Client: The target is the regulatory protein Spx from Rhodobacterales, possibly just one domain of it: MKLYGLKTCDTCRKALTNLKNLGFDVEFVDIRADPLPQADLERFAEAFGDDLLNRRSTTWRGLSEDQRQMPPVQLVATYPAVMKRPVIERGDQLYLGWSSQVQARIT

The starting nanobody is: QLQLVESGGGLVQAGGSMRLSCAASGTFSINYMGWHRQAPGKQRELVAKIFGGYTTYDDSVKGRFTISRDNTKNTVYLQMNSLKVEDTAVYYCAAIVFDGAADRYWGQGTQVTVSS

Predicted complex (target, then binder):
């Protein structure tokens, strides 16, 4: 199991702790230290579409309308701070965020 | 549960054309639709996909096949022109639905047979 996020993200740390307490062998991937390869960005964008983007981020609010029309892969590659966190990978299954719905589906 | 129903397959002569359709049932938000194919004894391989208005084709079908989507009907189409014997396969519709998790769904497949 892989959890993609930031060390400073409270939601990422809560998800990581909960998954480890449930007995999962979880690898934390720090996307600031290890920027996502293009292939992983493409997989995430295909899975989540526009839901991959954090439109409430300061970075998003600073974008022009033309920039906001970019495909999600290109947006996240250019402006990593617009990607929602965490992304959780278990086998070929992908999850976005740590809502009660995500928790119910993982466990 | 999402269901994908393919139609339009059959027998066609080399150089001919055929159009495949795949309708998705349900009220799901579908981010990705695509076509894959599996020839006898081979692995299932991507043919064409459509995501966010962008299309991607396998090199073997570029210029001959066109994928399109009607979002109002959650239906994807594959127009296949200049068909070759090597295009003979079972063609599968695929979709990805996101609702907290990304789930991939497959249709049952439709046979396309290209005779020389």
């Amino acid at each position: 199991m892989k959890l993609y996020g930031l060390k400073t993200c409270d939601t990422c740390r809560k998800a990581l702790t909960n998954l480890k307490n449930l007995g999962f062998d979880v690898e934390f991937v720090d996307i600031r230290a290890d920027p996502l390869p293009q292939a992983d960005l493409e997989r995430f964008a295909e899975a989540f579409g526009d839901d991959l983007l954090n439109r409430r981020s300061t970075t998003w609010r600073g974008l022009s309308e033309d920039q906001r029309q970019m495909p999600p892969v290109q947006l996240v590659a250019t402006y990593p701070a617009v990607m929602k966190r965490p992304v959780i990978e278990r086998g070929d299954q992908l999850y976005l965020g740590w809502s009660s719905q995500v928790q119910a589906r993982i466990t | 549960q999402l269901q994908l129903v393919e139609s339009g397959g059959g027998l066609v002569q080399a150089g001919g054309s055929m159009r495949l359709s795949c309708a998705a049932s349900g009220t799901f938000s579908i981010n990705y639709m695509g076509w894959h194919r599996q020839a006898p004894g081979k692995q299932r391989e991507l043919v064409a996909k459509i995501f966010g208005g962008y299309t991607t084709y396998d090199d073997s079908v570029k210029g001959r096949f066109t994928i399109s989507r009607d979002n109002t009907k959650n239906t994807v189409y594959l127009q296949m022109n200049s068909l070759k014997v090597e295009d003979t396969a079972v063609y599968y519709c695929a979709a990805i639905v996101f609702d907290g998790a990304a789930d991939r769904y497959w249709g049952q497949g439709t046979q396309v047979t290209v005779s020389s």

How does it sit?

Consultant: The structures and outcomes here are all predictions, not measurements. Numbering runs sequentially along each chain, without an antibody scheme.

The binder's Tyr32, Lys49 and Phe51 gather around Glu46 on a target helix, with Lys49 forming a salt bridge. Nearby, binder Asn31 hydrogen-bonds to the backbone of target Phe48. In CDR3, Gly100 and Ala102 pair backbone to backbone with Leu96 and Leu94 of a target strand, while binder Asp103 forms a salt bridge with target Arg105. Each variant is compared with the template, the best design so far.

Client: What does Y32K do in CDR1?

Consultant: Predicted affinity falls. Tyr32 rests against target Glu46, and although lysine could in principle pair with that acid, the variant has no reliable pose. Tyrosine stays.

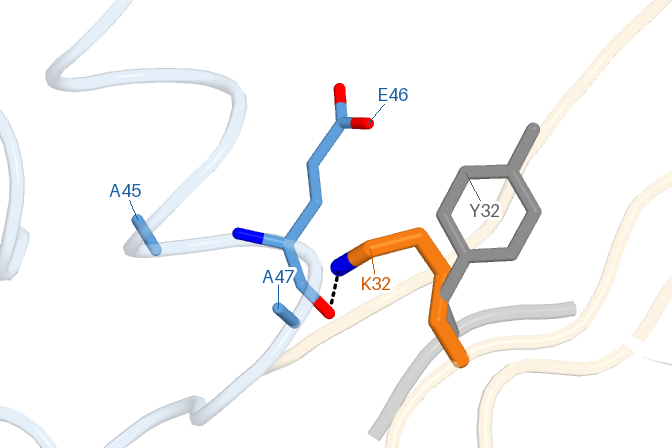
Y32K beside target Ala45, Glu46 and Ala47, with the old side chain gray, the new one orange and target residues blue. In every panel, a dashed line is a polar contact in that particular model; some don't hold up in repeat predictions, and the text doesn't count them.

Client: And G52S+F98Y, in CDR2 and CDR3?

Consultant: The pair is predicted to bind better and becomes the template. Ser52 grazes target Gly49 and Asp50, where glycine had no lasting contact. Tyr98 keeps the packing against target Phe48 and Leu96, leaves Asp51, and adds a hydrogen bond to the Leu96 backbone. Binder Asn31 and Gly100 lose their original hydrogen bonds. Neither edit can be credited alone.

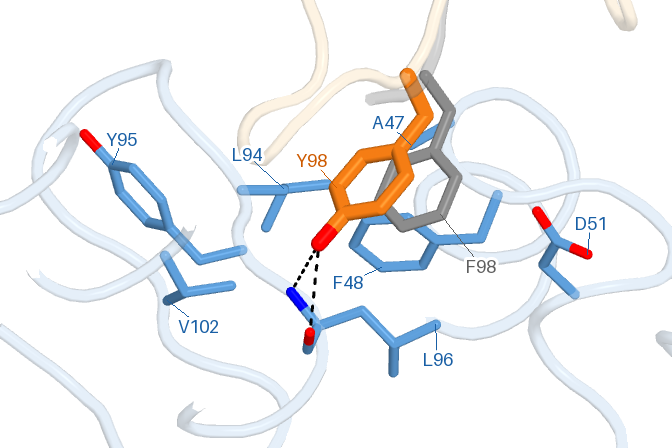
F98Y among target Phe48, Asp51 and Leu96.

Client: How about N31L in CDR1?

Consultant: It brings a large predicted loss. In this template, Asn31 hydrogen-bonds to the backbone of target Ala45 and Glu46. Leucine's side chain cannot do that, which may be why the variant's placement is uncertain.

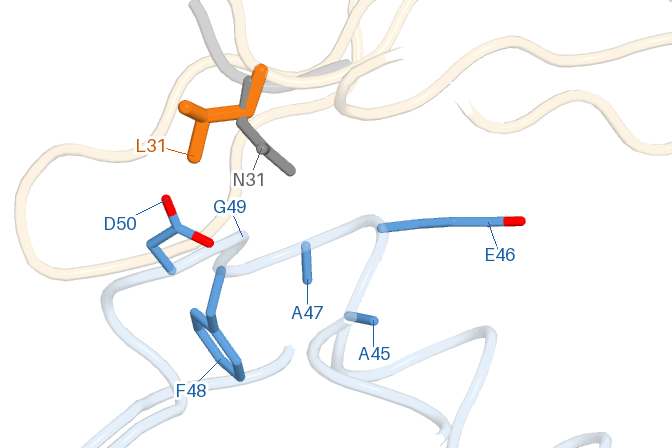
N31L near target Ala45, Glu46 and Gly49.

Client: And N31S?

Consultant: Predicted affinity is about unchanged, so Asn31 stays. Serine also bonds to the target backbone, at Glu46 and Ala47, suggesting that either small polar side chain can serve.

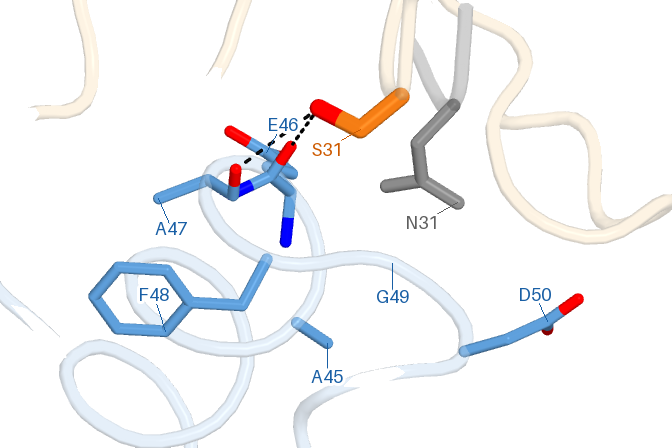
N31S near target Glu46, Ala47 and Gly49.

Client: What happens with A101G in CDR3?

Consultant: Predicted binding holds level, and the template keeps alanine. Ala101 lies against target Tyr95 and Arg105, whereas glycine only brushes them and Leu94. Binder Asn31 also slips off target Gly49. The methyl group apparently contributes little.

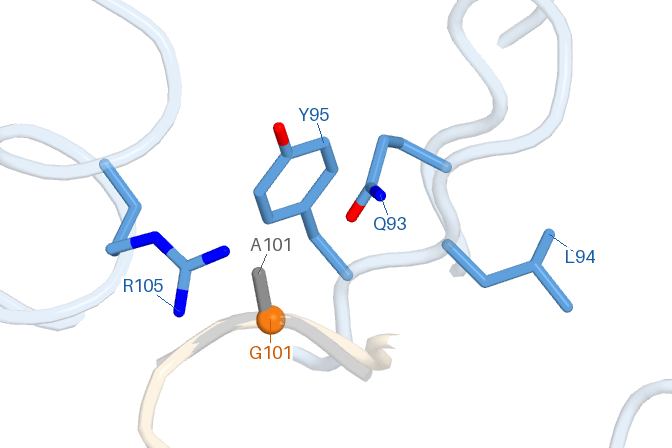
A101G beside target Leu94, Tyr95 and Arg105.

Client: What about I96L, also in CDR3?

Consultant: It is predicted to diminish binding. Binder Ile96 only skims target Glu46 and Ala47, yet its isomer leaves the complex without a dependable arrangement. Such light contacts don't explain the loss.

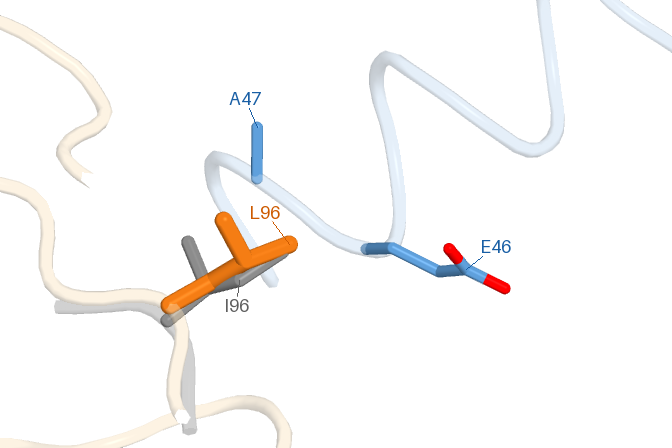
I96L next to target Glu46 and Ala47.

Client: How does K49L+F51M fare in CDR2?

Consultant: Predicted affinity falls sharply, and no pose can be trusted. Binder Lys49 forms the salt bridge to target Glu46, while Phe51 covers target Ala45 and Glu46. Losing the charge or the ring could each be costly, but this variant cannot separate them.

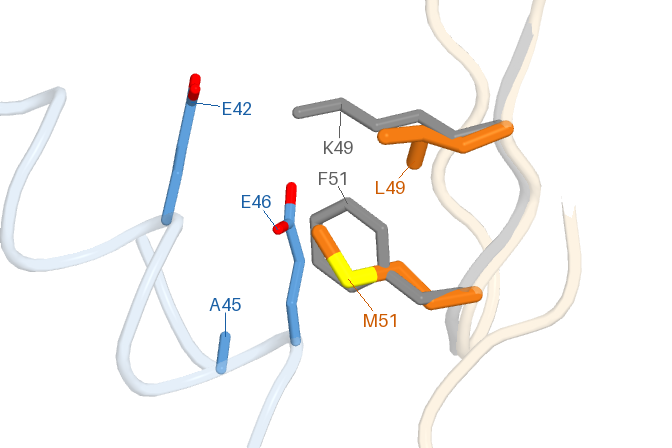
K49L+F51M laid onto the template's pose, by target Glu42, Ala45 and Glu46.

Client: And Y32V?

Consultant: This variant is predicted to bind far worse and cannot be placed with confidence. Short, branched valine may fail to reach target Glu46 as tyrosine does.

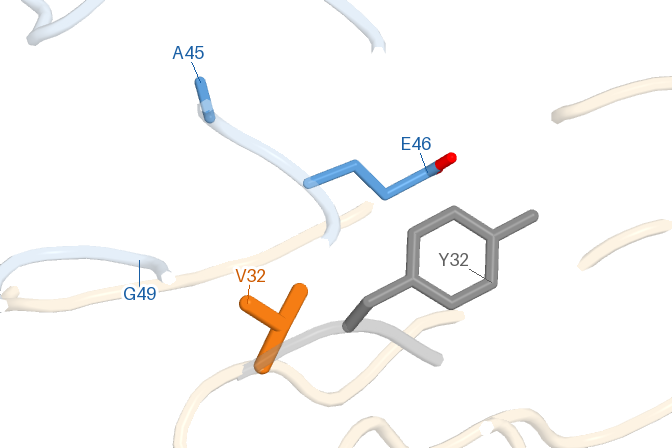
Y32V near target Ala45, Glu46 and Gly49.

Client: What does Y98I do?

Consultant: It is predicted to destabilize the complex greatly, leaving the pose unresolved. Tyr98 contacts target Phe48 and Leu96 and bonds to the latter's backbone. Isoleucine has no hydroxyl, and its branching close to the main chain may suit this loop poorly.

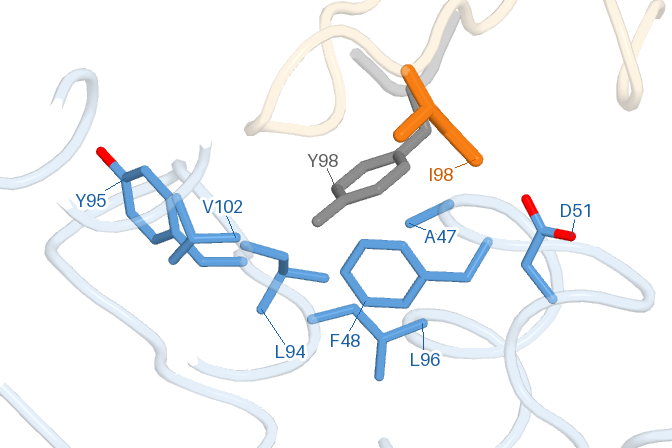
Y98I among target Phe48, Leu94 and Leu96.

Client: What about I96Y?

Consultant: The predicted loss is large. A bulky ring may not fit where isoleucine lightly meets target Glu46 and Ala47, though there is no reliable structure to confirm that.

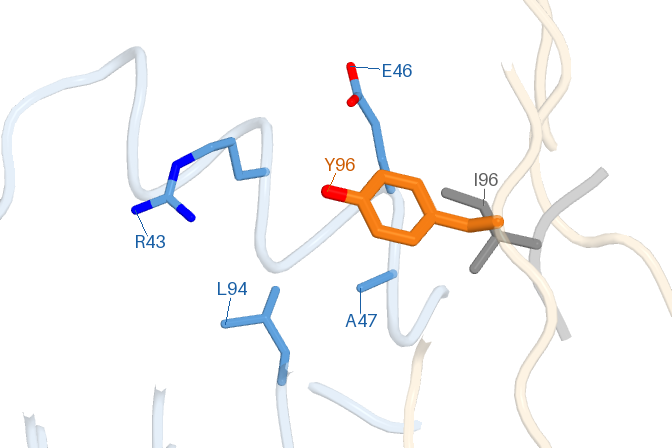
I96Y near target Arg43, Glu46, Ala47 and Leu94.

Client: And Y32M?

Consultant: Predicted affinity rises, and Met32 joins the template. Like tyrosine, it leans on target Glu46. The new contacts come from other residues: Asn31 settles against target Ala47 and Phe48, and binder Phe51 reaches target Glu42. A flexible, uncharged chain may let the surfaces fit more closely, a combination that neither lysine nor valine offers.

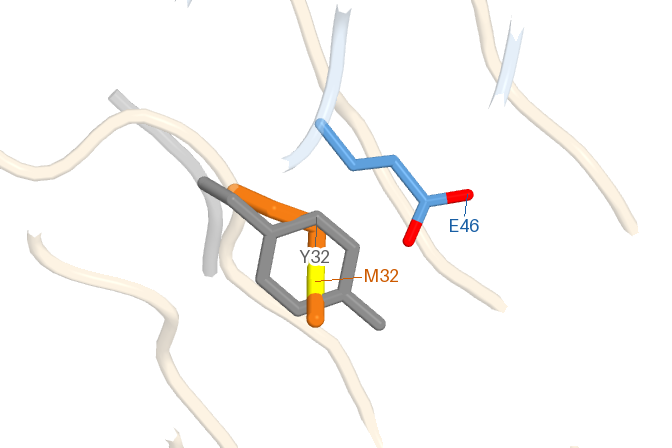
Y32M against target Glu46.

Client: How does N31I do on that template?

Consultant: It is predicted to bind far worse, with no clear docking position. Asn31 now hydrogen-bonds to the backbone of target Ala47 and nestles along Ala47, Phe48 and Gly49. As with leucine, losing the polar group is a likely cause.

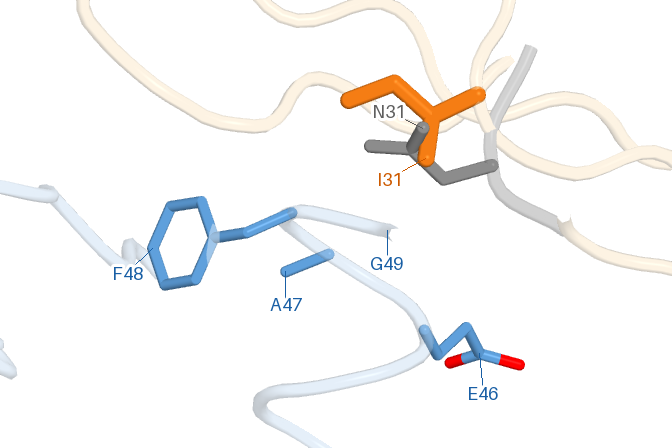
N31I beside target Ala47, Phe48 and Gly49.

Client: What about D99E in CDR3?

Consultant: There is no clear predicted change, so Asp99 stays. Glutamate keeps the charge and the backbone hydrogen bond to target Arg105 but drops the bond to target Gln101. Binder Lys49 also loses its packing against target Glu46. Neither contact seems decisive.

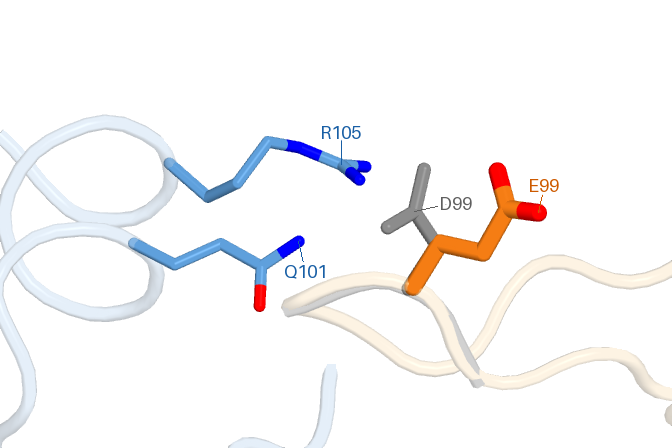
D99E near target Gln101 and Arg105.

Client: And Y98S?

Consultant: It is predicted to boost binding greatly and is carried forward. Serine still touches target Phe48 but gives up tyrosine's hydrogen bond to the target Leu96 backbone. Binder Gly100 regains its own backbone bond to that residue, while Asp99 loses its backbone bond to target Arg105. Plausibly, removing the ring lets CDR3 lie better along the target strand.

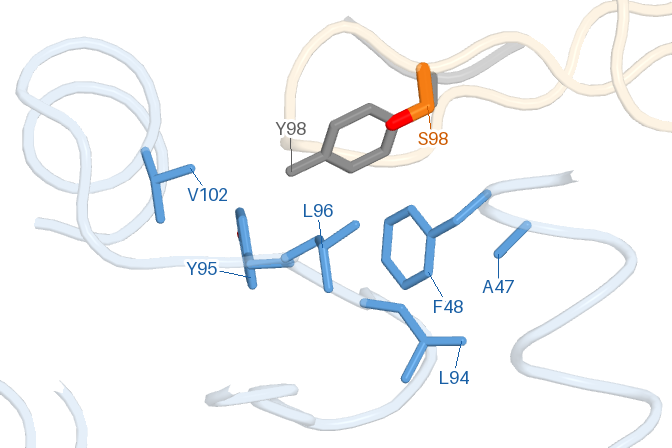
Y98S among target Phe48, Leu94 and Leu96.

Client: What does F51Y+S52G do?

Consultant: Together the edits are predicted to diminish binding. Tyr51 keeps phenylalanine's contacts with target Ala45 and Glu46 but not Glu42, and Gly52 loses the contact serine now makes with target Pro72. Binder Tyr54 leaves target Val73, although binder Ala102 gains target Phe48. A looser CDR2 fit may be responsible, through either edit or both.

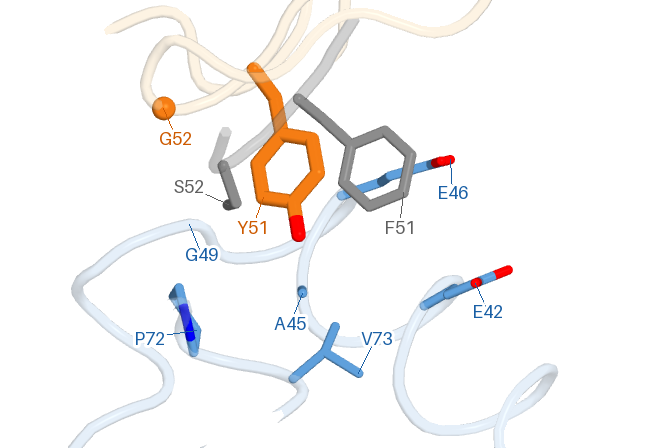
F51Y+S52G near target Glu42, Glu46, Pro72 and Val73.

Client: How about A102V in CDR3?

Consultant: Predicted affinity falls. Valine keeps alanine's backbone bond to target Leu94 and its contact with Ala47, and adds packing against target Phe48 and Leu94. The contacts alone don't account for the loss, though crowding beside the strand is possible.

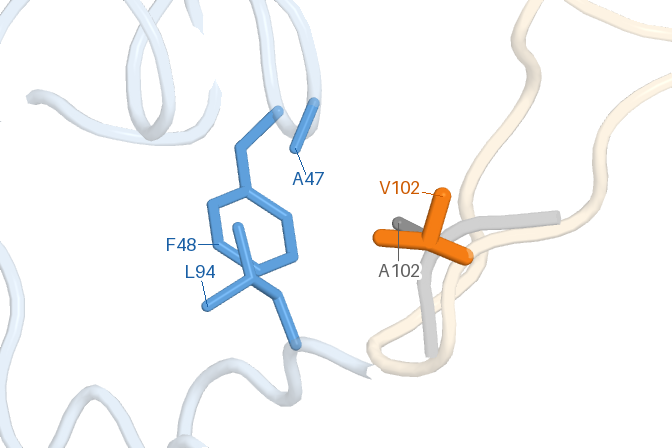
A102V among target Ala47, Phe48 and Leu94.

Client: And S98R?

Consultant: That is predicted to destabilize the complex severely. Arginine trades serine's contact with target Phe48 for a salt bridge with target Asp51. Meanwhile, binder Asn31 comes away from target Gly49, and binder Ala101 from target Arg105. The charge pair apparently cannot repay the disturbance caused by the long side chain.

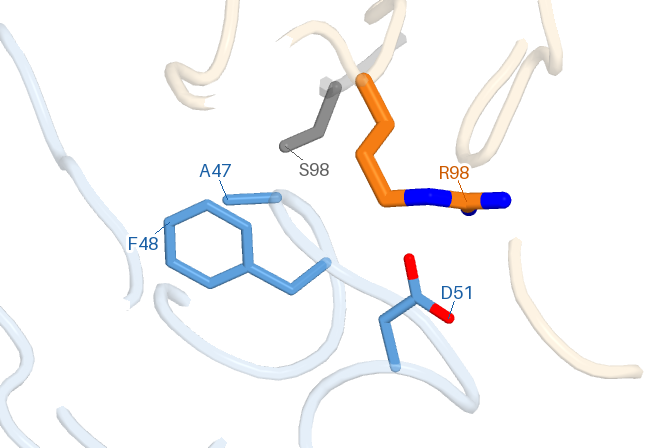
S98R near target Ala47, Phe48 and Asp51.

Client: What happens with N31M?

Consultant: Predicted affinity falls steeply. Methionine still lies against target Ala47 and Phe48, but loses Gly49 and asparagine's hydrogen bond to the Ala47 backbone. Packing seems a poor substitute for that bond.

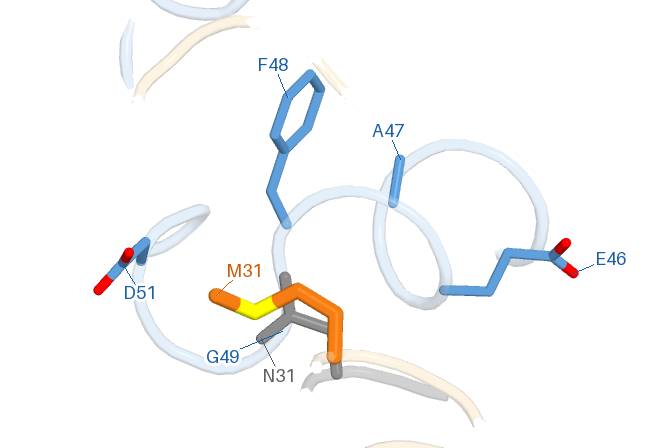
N31M beside target Ala47, Phe48 and Gly49.

Client: And S98G?

Consultant: It is predicted to bind worse, so Ser98 stays. Where serine sits against target Phe48, glycine merely grazes it, along with Ala47 and Asp51. Binder Ala102 picks up a contact with target Phe48, but removing the side chain may leave a gap or make the loop too flexible.

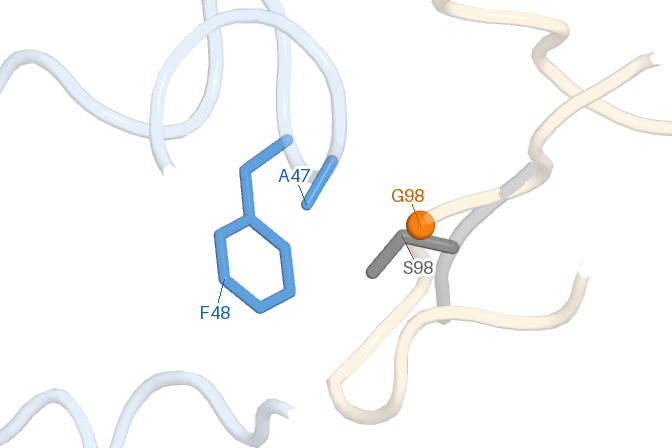
S98G next to target Ala47 and Phe48.

Client: Which design is best overall?

Consultant: The one carrying Y32M+G52S+F98S relative to the start. It is predicted to bind far better than the starting design, with moderate confidence in its modelled interface.

Its sequence is: QLQLVESGGGLVQAGGSMRLSCAASGTFSINMMGWHRQAPGKQRELVAKIFSGYTTYDDSVKGRFTISRDNTKNTVYLQMNSLKVEDTAVYYCAAIVSDGAADRYWGQGTQVTVSS

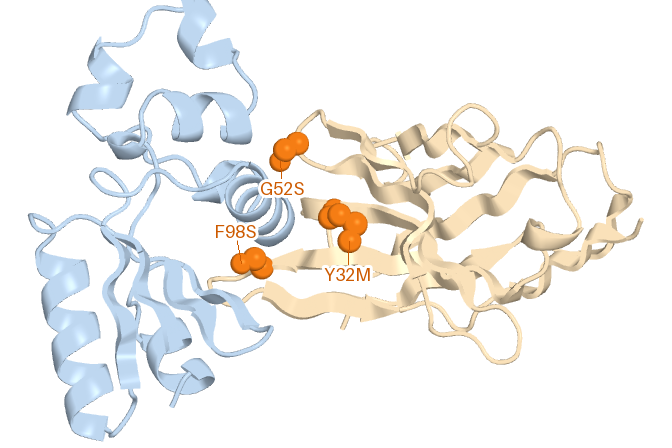
The whole final complex, with the target pale blue, the binder pale orange and the side chains of Y32M+G52S+F98S as orange spheres.

Client: So what does this target want from a binder?

Consultant: The predictions favor holding the target's helix and strand together. On the helix, target Glu46 takes salt bridges from binder Lys49 and Arg104, and packing from Met32, Phe51 and Ile96. Position 32 does best with a flexible, uncharged chain, and position 96 prefers isoleucine to leucine or tyrosine. Binder position 31 needs a small polar side chain, asparagine or serine, that can bond to the target backbone at the helix's end. Binder Ser52 and Tyr54 extend the interface over target Pro71 to Val73.

Along the strand, the predictions favor backbone pairing through binder Gly100 and Ala102, with a compact serine at 98 against target Phe48. Binder Asp99 and Asp103 pair with target Arg105, and glutamate at 99 or glycine at 101 is tolerated in the templates where each appears.

The predictions argue against hydrophobic residues at binder position 31, lysine or valine at 32, replacing Lys49 and Phe51 together, and valine at 102. At 98, they disfavor both bulky side chains and glycine. Added packing or a new salt bridge does not by itself bring a predicted gain.